Q: The target is a lipocalin-like domain-containing protein from Gemmatimonadota.

Target sequence: MRRLAMFALVSTLAACSMDSTGPNGSVAGTYTLQRINGQTLPYTFSSGLRLTSDELTLMSDGTYQDVSRYSDGTSFVDDGDYSEYNGAITFYSSTGETIQGSVSGNVLTQVLNNYTQVFQRN

Starting nanobody, numbered sequentially along the chain: QVQLVESGGGSVQAGGSLRLSCAASGVIKGIIDMGWFRQAPGKQREFVAAITVRTGGTYYADSVKGRFTITRDNAKNTMYLQMDSLKPEDTAVYYCNAPVQEALGAVEEYWGQGTQVTVSS

Here is the predicted structure of the unmutated complex.
């Protein structure tokens, strides 16, 4: 997990006075995964393992954490940084992956290849 | 992206053995489990066996239980299917499968190109 301190190298812009999240408010909050390709959770993989829950937390400092839980009792955590502008959101995972998505109201949607994931903010 | 490459298929007489391999490469951190499916001519693709990456738990279709053994080498990111006591009914194209959780809960399933297994009576 990395913090916005890495981006403080542009402090000459008074970056802490600019909030790149949300147009008239923050997109920060906890989003719960509702659907993958139209299917509600639990989502069943080809092996029979099921994704039972997934919560995505967007922090106001521009970082995120995503926690996935599975039917075998295991979990998976992904974290990183995000940027948002006019409903377009980009996630930069600590693993080096970049994911594009959109936020409209309380709904966050992302598409990767043939998979569409829809999250709802609590 | 994840790439899956199968190997080890071939022809064998009934009662014989084969060992299939599936090597995973690319962005493999998010692989949730790895498995084998098969499809005989004119039939639907059916589940054969799977192994969970995090726990090593194994799962088998009833038709292969006791004859097939799935294992995984974590260091090589390679899954193996040992197939013993083969029957003509095991003749099929065998596919490697890996569901992957990408960053941010994105989910995608990857498939290999398949490897032919032929069991002669």
């Amino acid at each position: 997990m990395r913090r916005l301190a890495m981006f403080a190298l542009v402090s000459t812009l008074a970056a802490c006075s600019m909030d790149s999240t949300g147009p008239n408010g923050s997109v920060a909050g906890t989003y719960t995964l509702q659907r993958i390709n139209g299917q509600t959770l639990p989502y069943t993989f080809s092996s029979g393992l099921r994704l039972t829950s997934d919560e995505l937390t967007l922090m106001s400092d521009g970082t995120y954490q995503d926690v996935s839980r599975y039917s075998d009792g295991t979990s998976f955590v992904d974290d990183g940084d995000y940027s948002e502008y006019n409903g377009a959101i980009t996630f930069y995972s600590s693993t080096g992956e970049t994911i594009q998505g959109s936020v409209s109201g309380n709904v966050l949607t992302q598409v990767l290849n043939n998979y569409t994931q829809v999250f709802q903010r609590n | 992206q994840v790439q899956l490459v199968e190997s080890g298929g071939g022809s064998v007489q009934a009662g014989g053995s084969l060992r299939l391999s599936c090597a995973a490469s690319g962005v493999i951190k998010g692989i949730i489990d790895m498995g084998w499916f098969r499809q005989a001519p004119g039939k639907q693709r059916e589940f054969v066996a799977a192994i969970t990456v995090r726990t090593g738990g194994t799962y088998y279709a009833d038709s292969v239980k006791g004859r097939f053994t799935i294992t995984r080498d974590n260091a090589k990111n390679t899954m193996y299917l040992q197939m013993d006591s083969l029957k003509p009914e095991d003749t099929a194209v065998y596919y490697c499968n890996a569901p992957v959780q990408e960053a941010l809960g994105a989910v995608e399933e990857y498939w290999g190109q398949g490897t032919q297994v032929t069991v002669s009576s």

A: Every structure and outcome here is a computed prediction, with no binding measured.

Q: So if I introduce L104R + E108Y, does binding go down?

A: Yes, it is predicted to drop. In the parent sequence, CDR3 residue L104 nestles among target L56, Y64, F91, I99 and Q110, while binder E108 hydrogen-bonds to target N113. The variant cannot be placed reliably. A charged arginine probably suits that largely hydrophobic pocket poorly, though the trial does not separate the mutations.

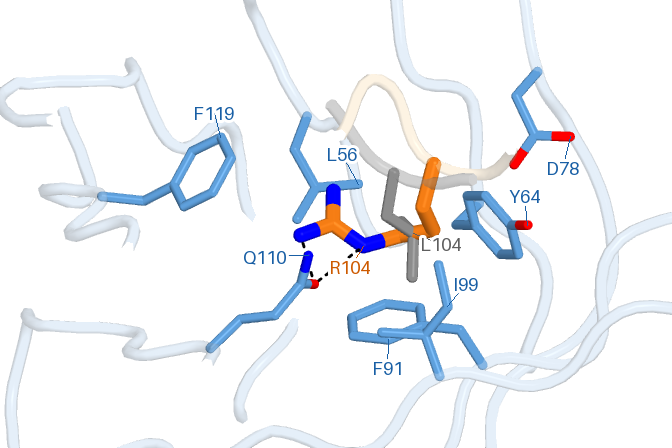
L104R beside target L56, Y64, F91 and I99, with the old side chain gray, the new one orange and target residues blue. In every panel, a dashed line is a polar contact in that particular model; a bond that most other predictions lack is treated as absent in the text.

Q: Does Q101Y + A106F make this binder stickier to the target?

A: Yes, far stickier in the prediction, and both CDR3 mutations enter the parent sequence. Binder Q101 hydrogen-bonds to target S68 and Y70; tyrosine instead lies against Y70, F76 and D78, hydrogen-bonding to D78. Binder A106 touches target L112, with a backbone bond to Q117, whereas phenylalanine spreads across I99, Q110, V111, L112, Y115 and Q117. The rings plausibly fill underused space, but neither can take sole credit.

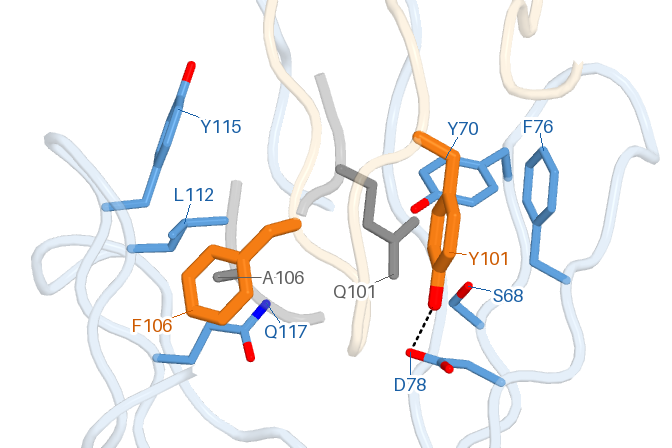
Q101Y + A106F with target Y70, F76, D78, L112, Y115 and Q117.

Q: Rate I32L + R54K: helps, hurts, or neutral?

A: It helps predicted binding, so both are kept. In CDR1, leucine retains isoleucine's contacts with target L49, Y70 and F76 but leaves T74. In CDR2, lysine stays against target T74 without arginine's hydrogen bond to the G73 backbone. Elsewhere, binder D33 gains a hydrogen bond to target S47, and binder K29 meets target T95, so the benefit may come from CDR1 settling differently.

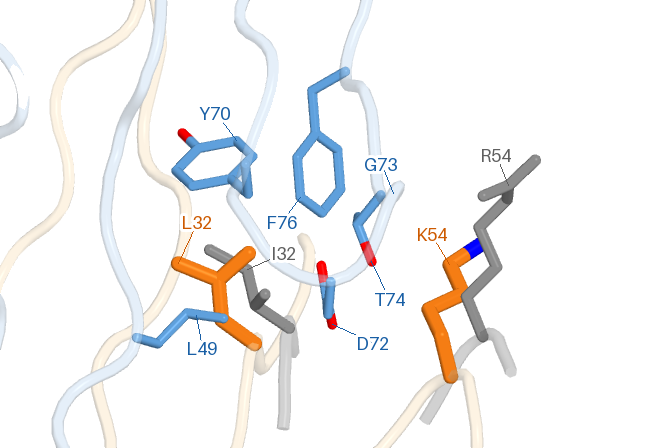
I32L + R54K with target L49, Y70, G73, T74 and F76.

Q: If I introduce K29D + D33V + E108Y, does binding go down?

A: Yes, computed binding drops, and the parent sequence stands. Aspartate at binder 29 gives up lysine's salt bridge to target E97 and its contact with T95. Valine at 33 still touches target L49 but cannot hydrogen-bond to S47. Tyrosine at 108 trades a hydrogen bond to target N113 for contact with Y115. The lost polar interactions may together outweigh the new packing.

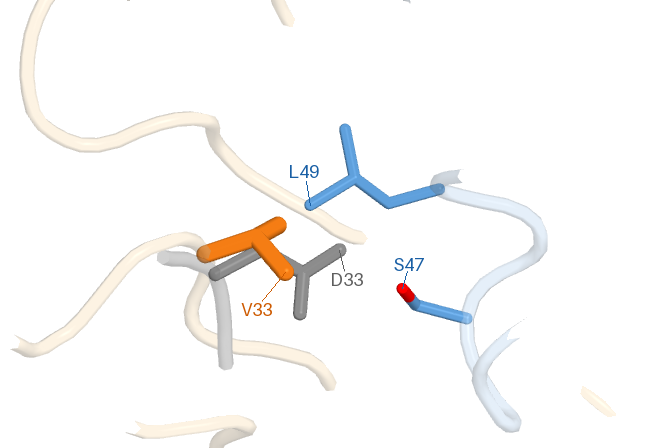
D33V beside target S47 and L49.

Q: Does Y101L + A103K make the binder stickier?

A: No, it is modelled as far less sticky. Binder Y101 rests on target F76 and D78, and binder A103 sits against target E97. The variant has no dependable placement, so its contacts are unknown. Leucine may be a poor substitute for the flat ring, or lysine may be too bulky despite the nearby negative charge.

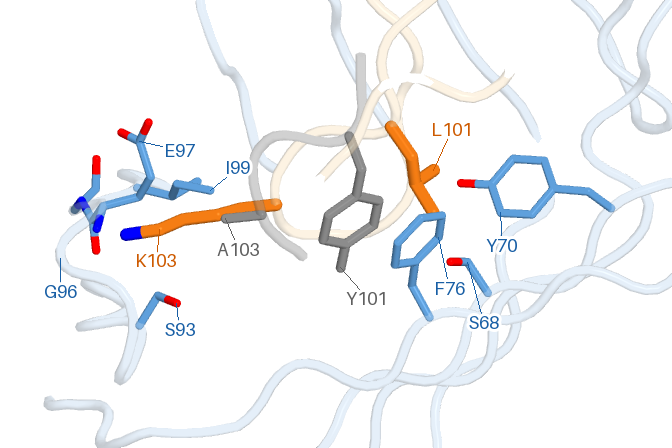
Y101L + A103K overlaid on the parent sequence's pose, with target Y70, F76, E97 and I99.

Q: How would you rate K54N + N97S: helps, hurts, or neutral?

A: It hurts, according to the prediction. Binder position 54 touches target T74 as either lysine or asparagine, and binder position 97 only grazes target S46 before and after. The contacts do not explain the decline.

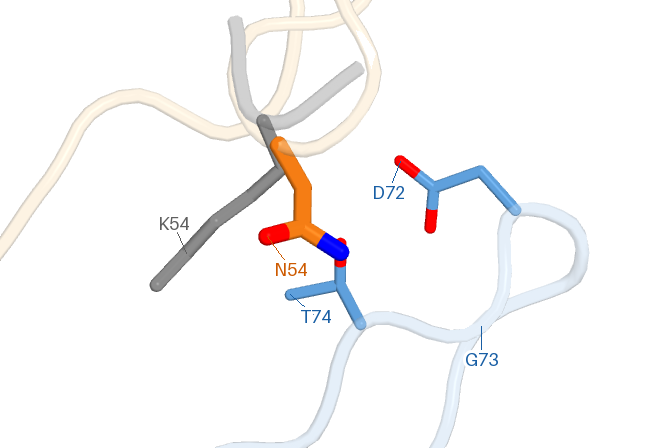
K54N beside target D72, G73 and T74.

Q: So with G30L + L32S + F106W, does binding go down?

A: Yes, it is expected to fall sharply. Binder G30 only brushes target F76, but binder L32 covers target L49, Y70 and F76, and binder F106 fills the site around target L112 and Y115. No trustworthy arrangement emerges for the variant. Serine removes hydrophobic surface, tryptophan may overfill its site, and losing glycine may strain CDR1; any could contribute.

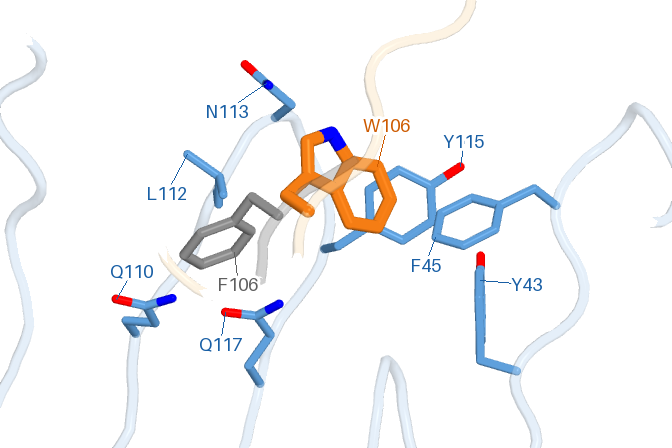
F106W among target F45, Q110, L112, Y115 and Q117.

Q: Is the binder stickier with A50T + E108H + E109S?

A: No, much less sticky by prediction. Binder E109 lies against target F45 and hydrogen-bonds to both the side chain and backbone of S46. Binder E108 bonds to target N113, while binder A50 hardly reaches target S47. The variant's position is uncertain, but serine may be too short to replace glutamate's bonds to target S46.

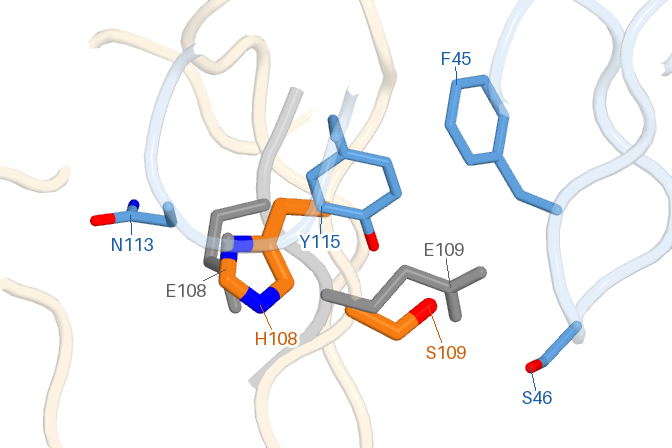
E108H + E109S overlaid on the parent sequence's pose, with target F45, S46, N113 and Y115.

Q: Rate K54S + E102N + E108V: helps, hurts, or neutral?

A: It hurts predicted binding badly. Serine at binder 54 replaces packing against target T74 with hydrogen bonds to D72 and T74. Asparagine at 102 keeps contact with target L112 and removes a negative charge near E97. Valine at 108 loses the hydrogen bond to target N113. Some of these changes look favorable, so the contacts explain little of so large a decline.

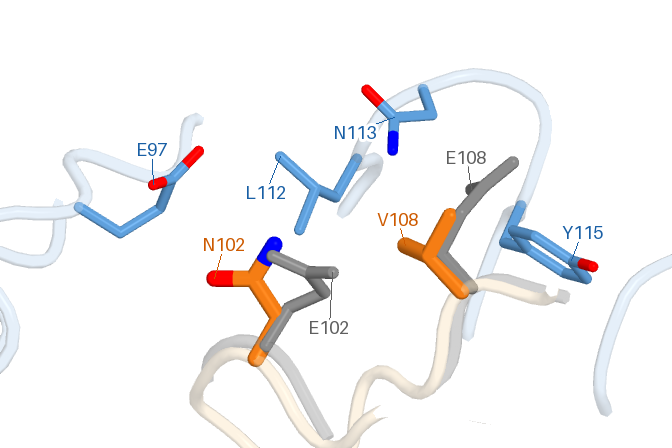
E102N + E108V with target E97, L112, N113 and Y115.

Q: If I introduce K29S + G57V + P99L, does binding go down?

A: No, predicted binding goes up, and all three join the parent sequence. Binder G57 has no steady contact, whereas valine reaches target D72, and binder T52 and T55 gain hydrogen bonds to that same aspartate. Leucine at 99 touches target F45, as proline does. Serine at 29 gives up target T95 and the salt bridge to E97, so those appear dispensable. A closer fit of CDR2 around target D72 is a plausible source of the gain, though no mutation is isolated.

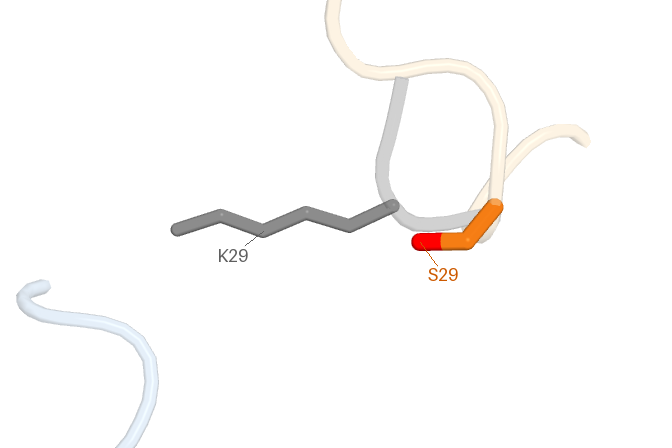
K29S with the earlier binder overlaid on the new pose and no target residue near enough to draw.

Q: Does T55G + E102I make it stickier to the target?

A: No, it is predicted to be about equally sticky, and neither is kept. Glycine at binder 55 loses threonine's packing against target D72 but hydrogen-bonds to it through the backbone. Isoleucine at 102 replaces a like-charge encounter with target E97 by packing against E97 and L112. The effects may be small, or they may cancel.

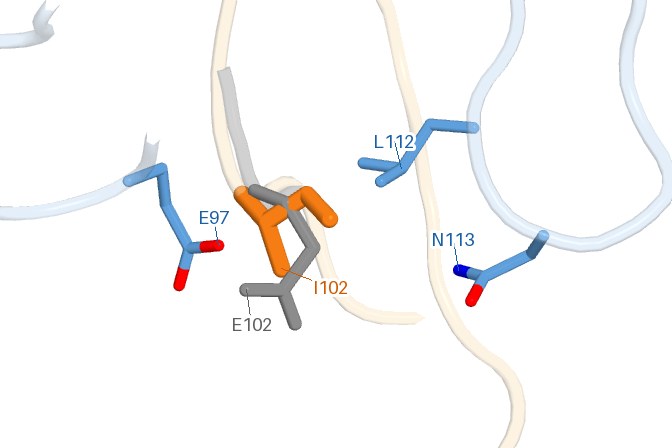
E102I beside target E97, L112 and N113.

Q: Does L32H + L104R help, hurt, or make no difference?

A: It hurts greatly in the prediction. Binder L32 leans on target Y70 and F76, and binder L104 occupies the pocket lined by target L56, Y64, D66, F91 and I99. The variant finds no convincing fit. Both mutations put polar groups against mostly nonpolar surfaces, and target D66 apparently offers arginine too little compensation.

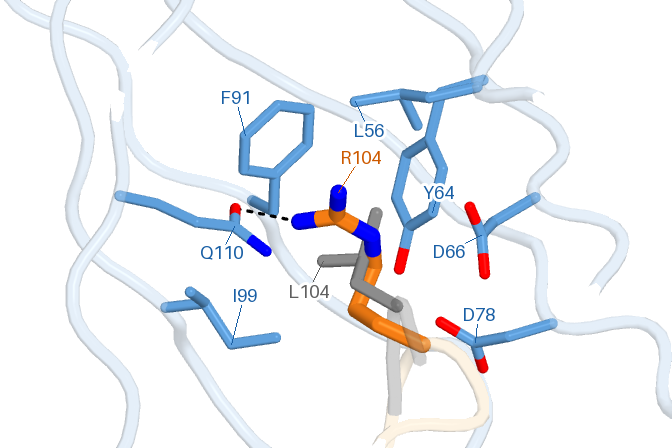
L104R among target L56, Y64, D66, F91 and I99.

Q: So if I introduce S29W + Y59L + L104Y, does binding go down?

A: Yes, modelled binding drops steeply. Binder S29 just skims target F76, binder Y59 rests on target G48 and L49, and binder L104 fills its pocket. The new contacts cannot be assigned with confidence. A rigid tyrosine may fit the pocket poorly, though removing the ring at 59 or adding bulk at 29 could also matter.

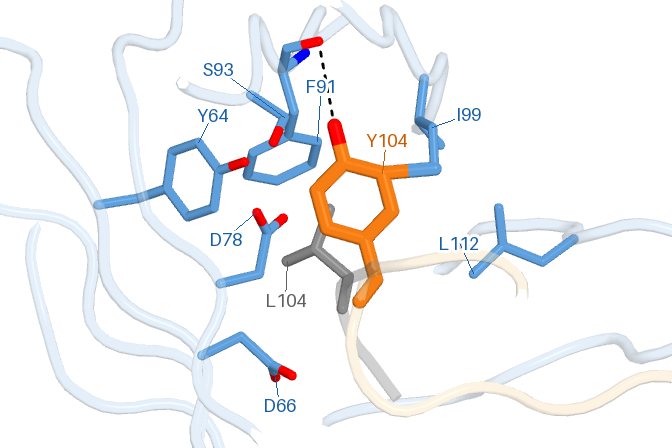
L104Y among target Y64, D66, D78, F91 and I99.

Q: Does Y101N + L104W make this binder stickier?

A: No, far less sticky, as computed. Asparagine at binder 101 keeps target F76 and hydrogen-bonds to Y70, but loses D78. Tryptophan at 104 stays in the pocket and also reaches target Q110 and F119, yet the backbone hydrogen bonds to target D78 and Q117 disappear. Binder A103 and F106 also lose contact with target E97 and I99, respectively. This suggests that CDR3 sits less well, despite the extra packing.

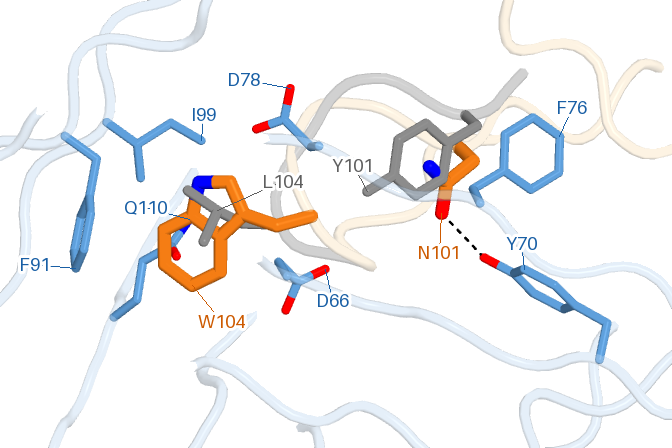
Y101N + L104W with target D66, Y70, F76, D78, F91 and I99.

Q: Rate Y101I + E102D: helps, hurts, or neutral?

A: It hurts, and the predicted loss is large. Binder Y101 lies on target F76 and D78, while binder E102 sits near the like-charged target E97. Where the variant would sit is unclear. Aspartate retains the negative charge and isoleucine removes the ring; losing tyrosine seems the likelier cause, since its other replacements also accompany large declines.

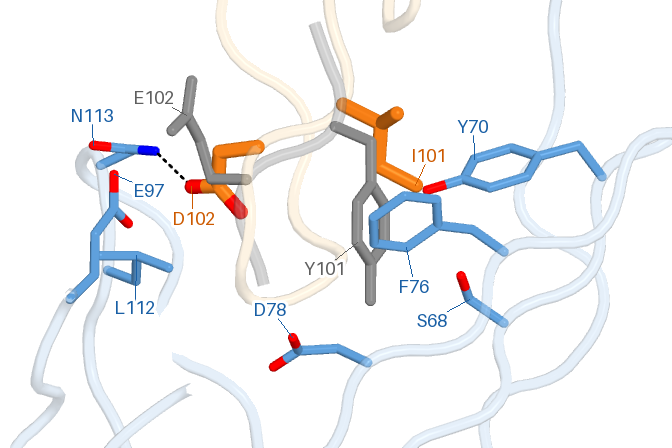
Y101I + E102D with target Y70, F76, D78, E97 and L112.

Q: If I introduce T52I + L104G, does binding go down?

A: Yes, it is predicted to drop a long way. Binder T52 hydrogen-bonds to target D72, which an isoleucine side chain cannot do. Glycine at 104 removes the side chain that fills the pocket around target Y64 and F91. With no reliable structure for the variant, either loss remains a possible cause.

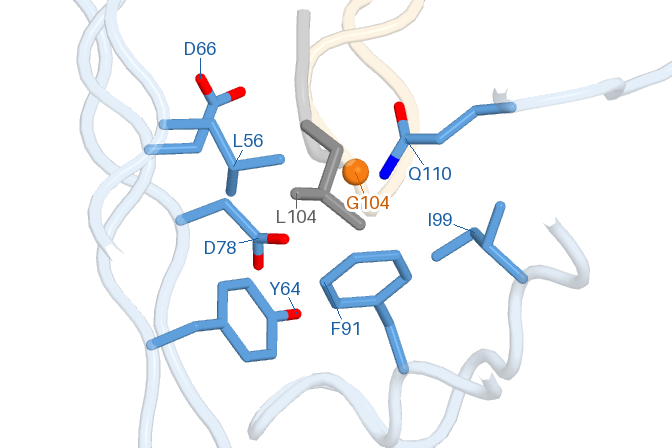
L104G among target L56, Y64, D66, F91 and I99.

Q: Does V107T + E108K make the binder stickier?

A: No, about equally sticky in the prediction, so the parent sequence stays. Threonine at binder 107 keeps valine's contact with target F45 and its backbone bond to N113, but loses Y115. Binder E108 scarcely reaches target N113 in this parent sequence, and lysine does likewise, which may explain why reversing the charge is tolerated. Binder E102 also gains a hydrogen bond to target N113.

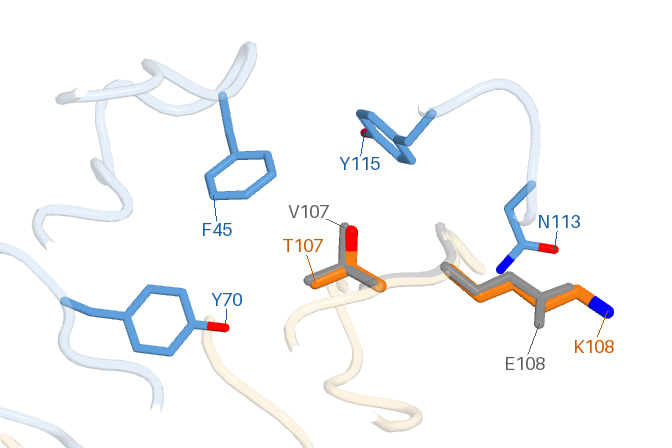
V107T + E108K with target F45, Y70, N113 and Y115.

Q: Which design comes out best overall?

A: The one carrying K29S + I32L + R54K + G57V + P99L + Q101Y + A106F. It is predicted to bind far better than the start, with a confidently modelled interface.

Final sequence: QVQLVESGGGSVQAGGSLRLSCAASGVISGILDMGWFRQAPGKQREFVAAITVKTGVTYYADSVKGRFTITRDNAKNTMYLQMDSLKPEDTAVYYCNALVYEALGFVEEYWGQGTQVTVSS

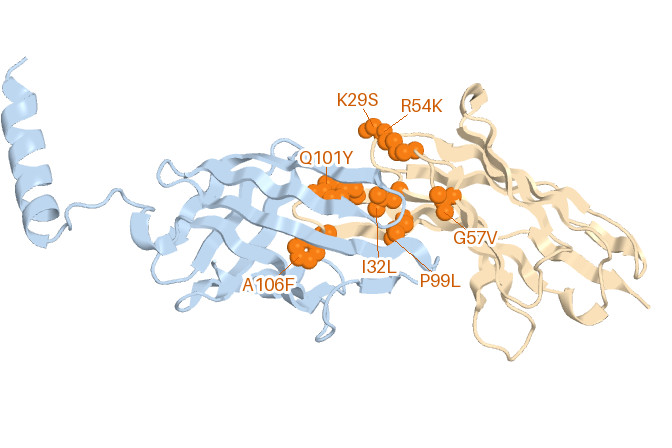
The whole final complex, with the target pale blue, the binder pale orange and side chains that differ from the start as orange spheres.

Q: What does this target want from a binder?

A: The predictions favor a CDR3 that lays well-fitted hydrophobic side chains against the target's strands. That means tyrosine at 101 against target F76 and D78, leucine at 104 in the pocket of target L56, Y64, F91 and I99, and phenylalanine at 106 beside target L112 and Y115. Binder L99 and V107 cover target F45, and the backbone at 104, 105 and 107 hydrogen-bonds to target D78, Q117, D66 and N113.

Around that core, they favor a nonpolar binder L32 against target Y70 and F76, and a hydrogen-bonding binder D33 at target S47. In CDR2, binder T52, T55 and V57 gather around target D72, while binder Y59 covers target G48 and L49.

They argue against charged, aromatic or absent side chains at binder 104, removing the ring at 101, and polar residues at 32. Positions 55, 102, 107 and 108 tolerate some substitutions. Because every trial combines mutations, these preferences for individual positions remain inferences.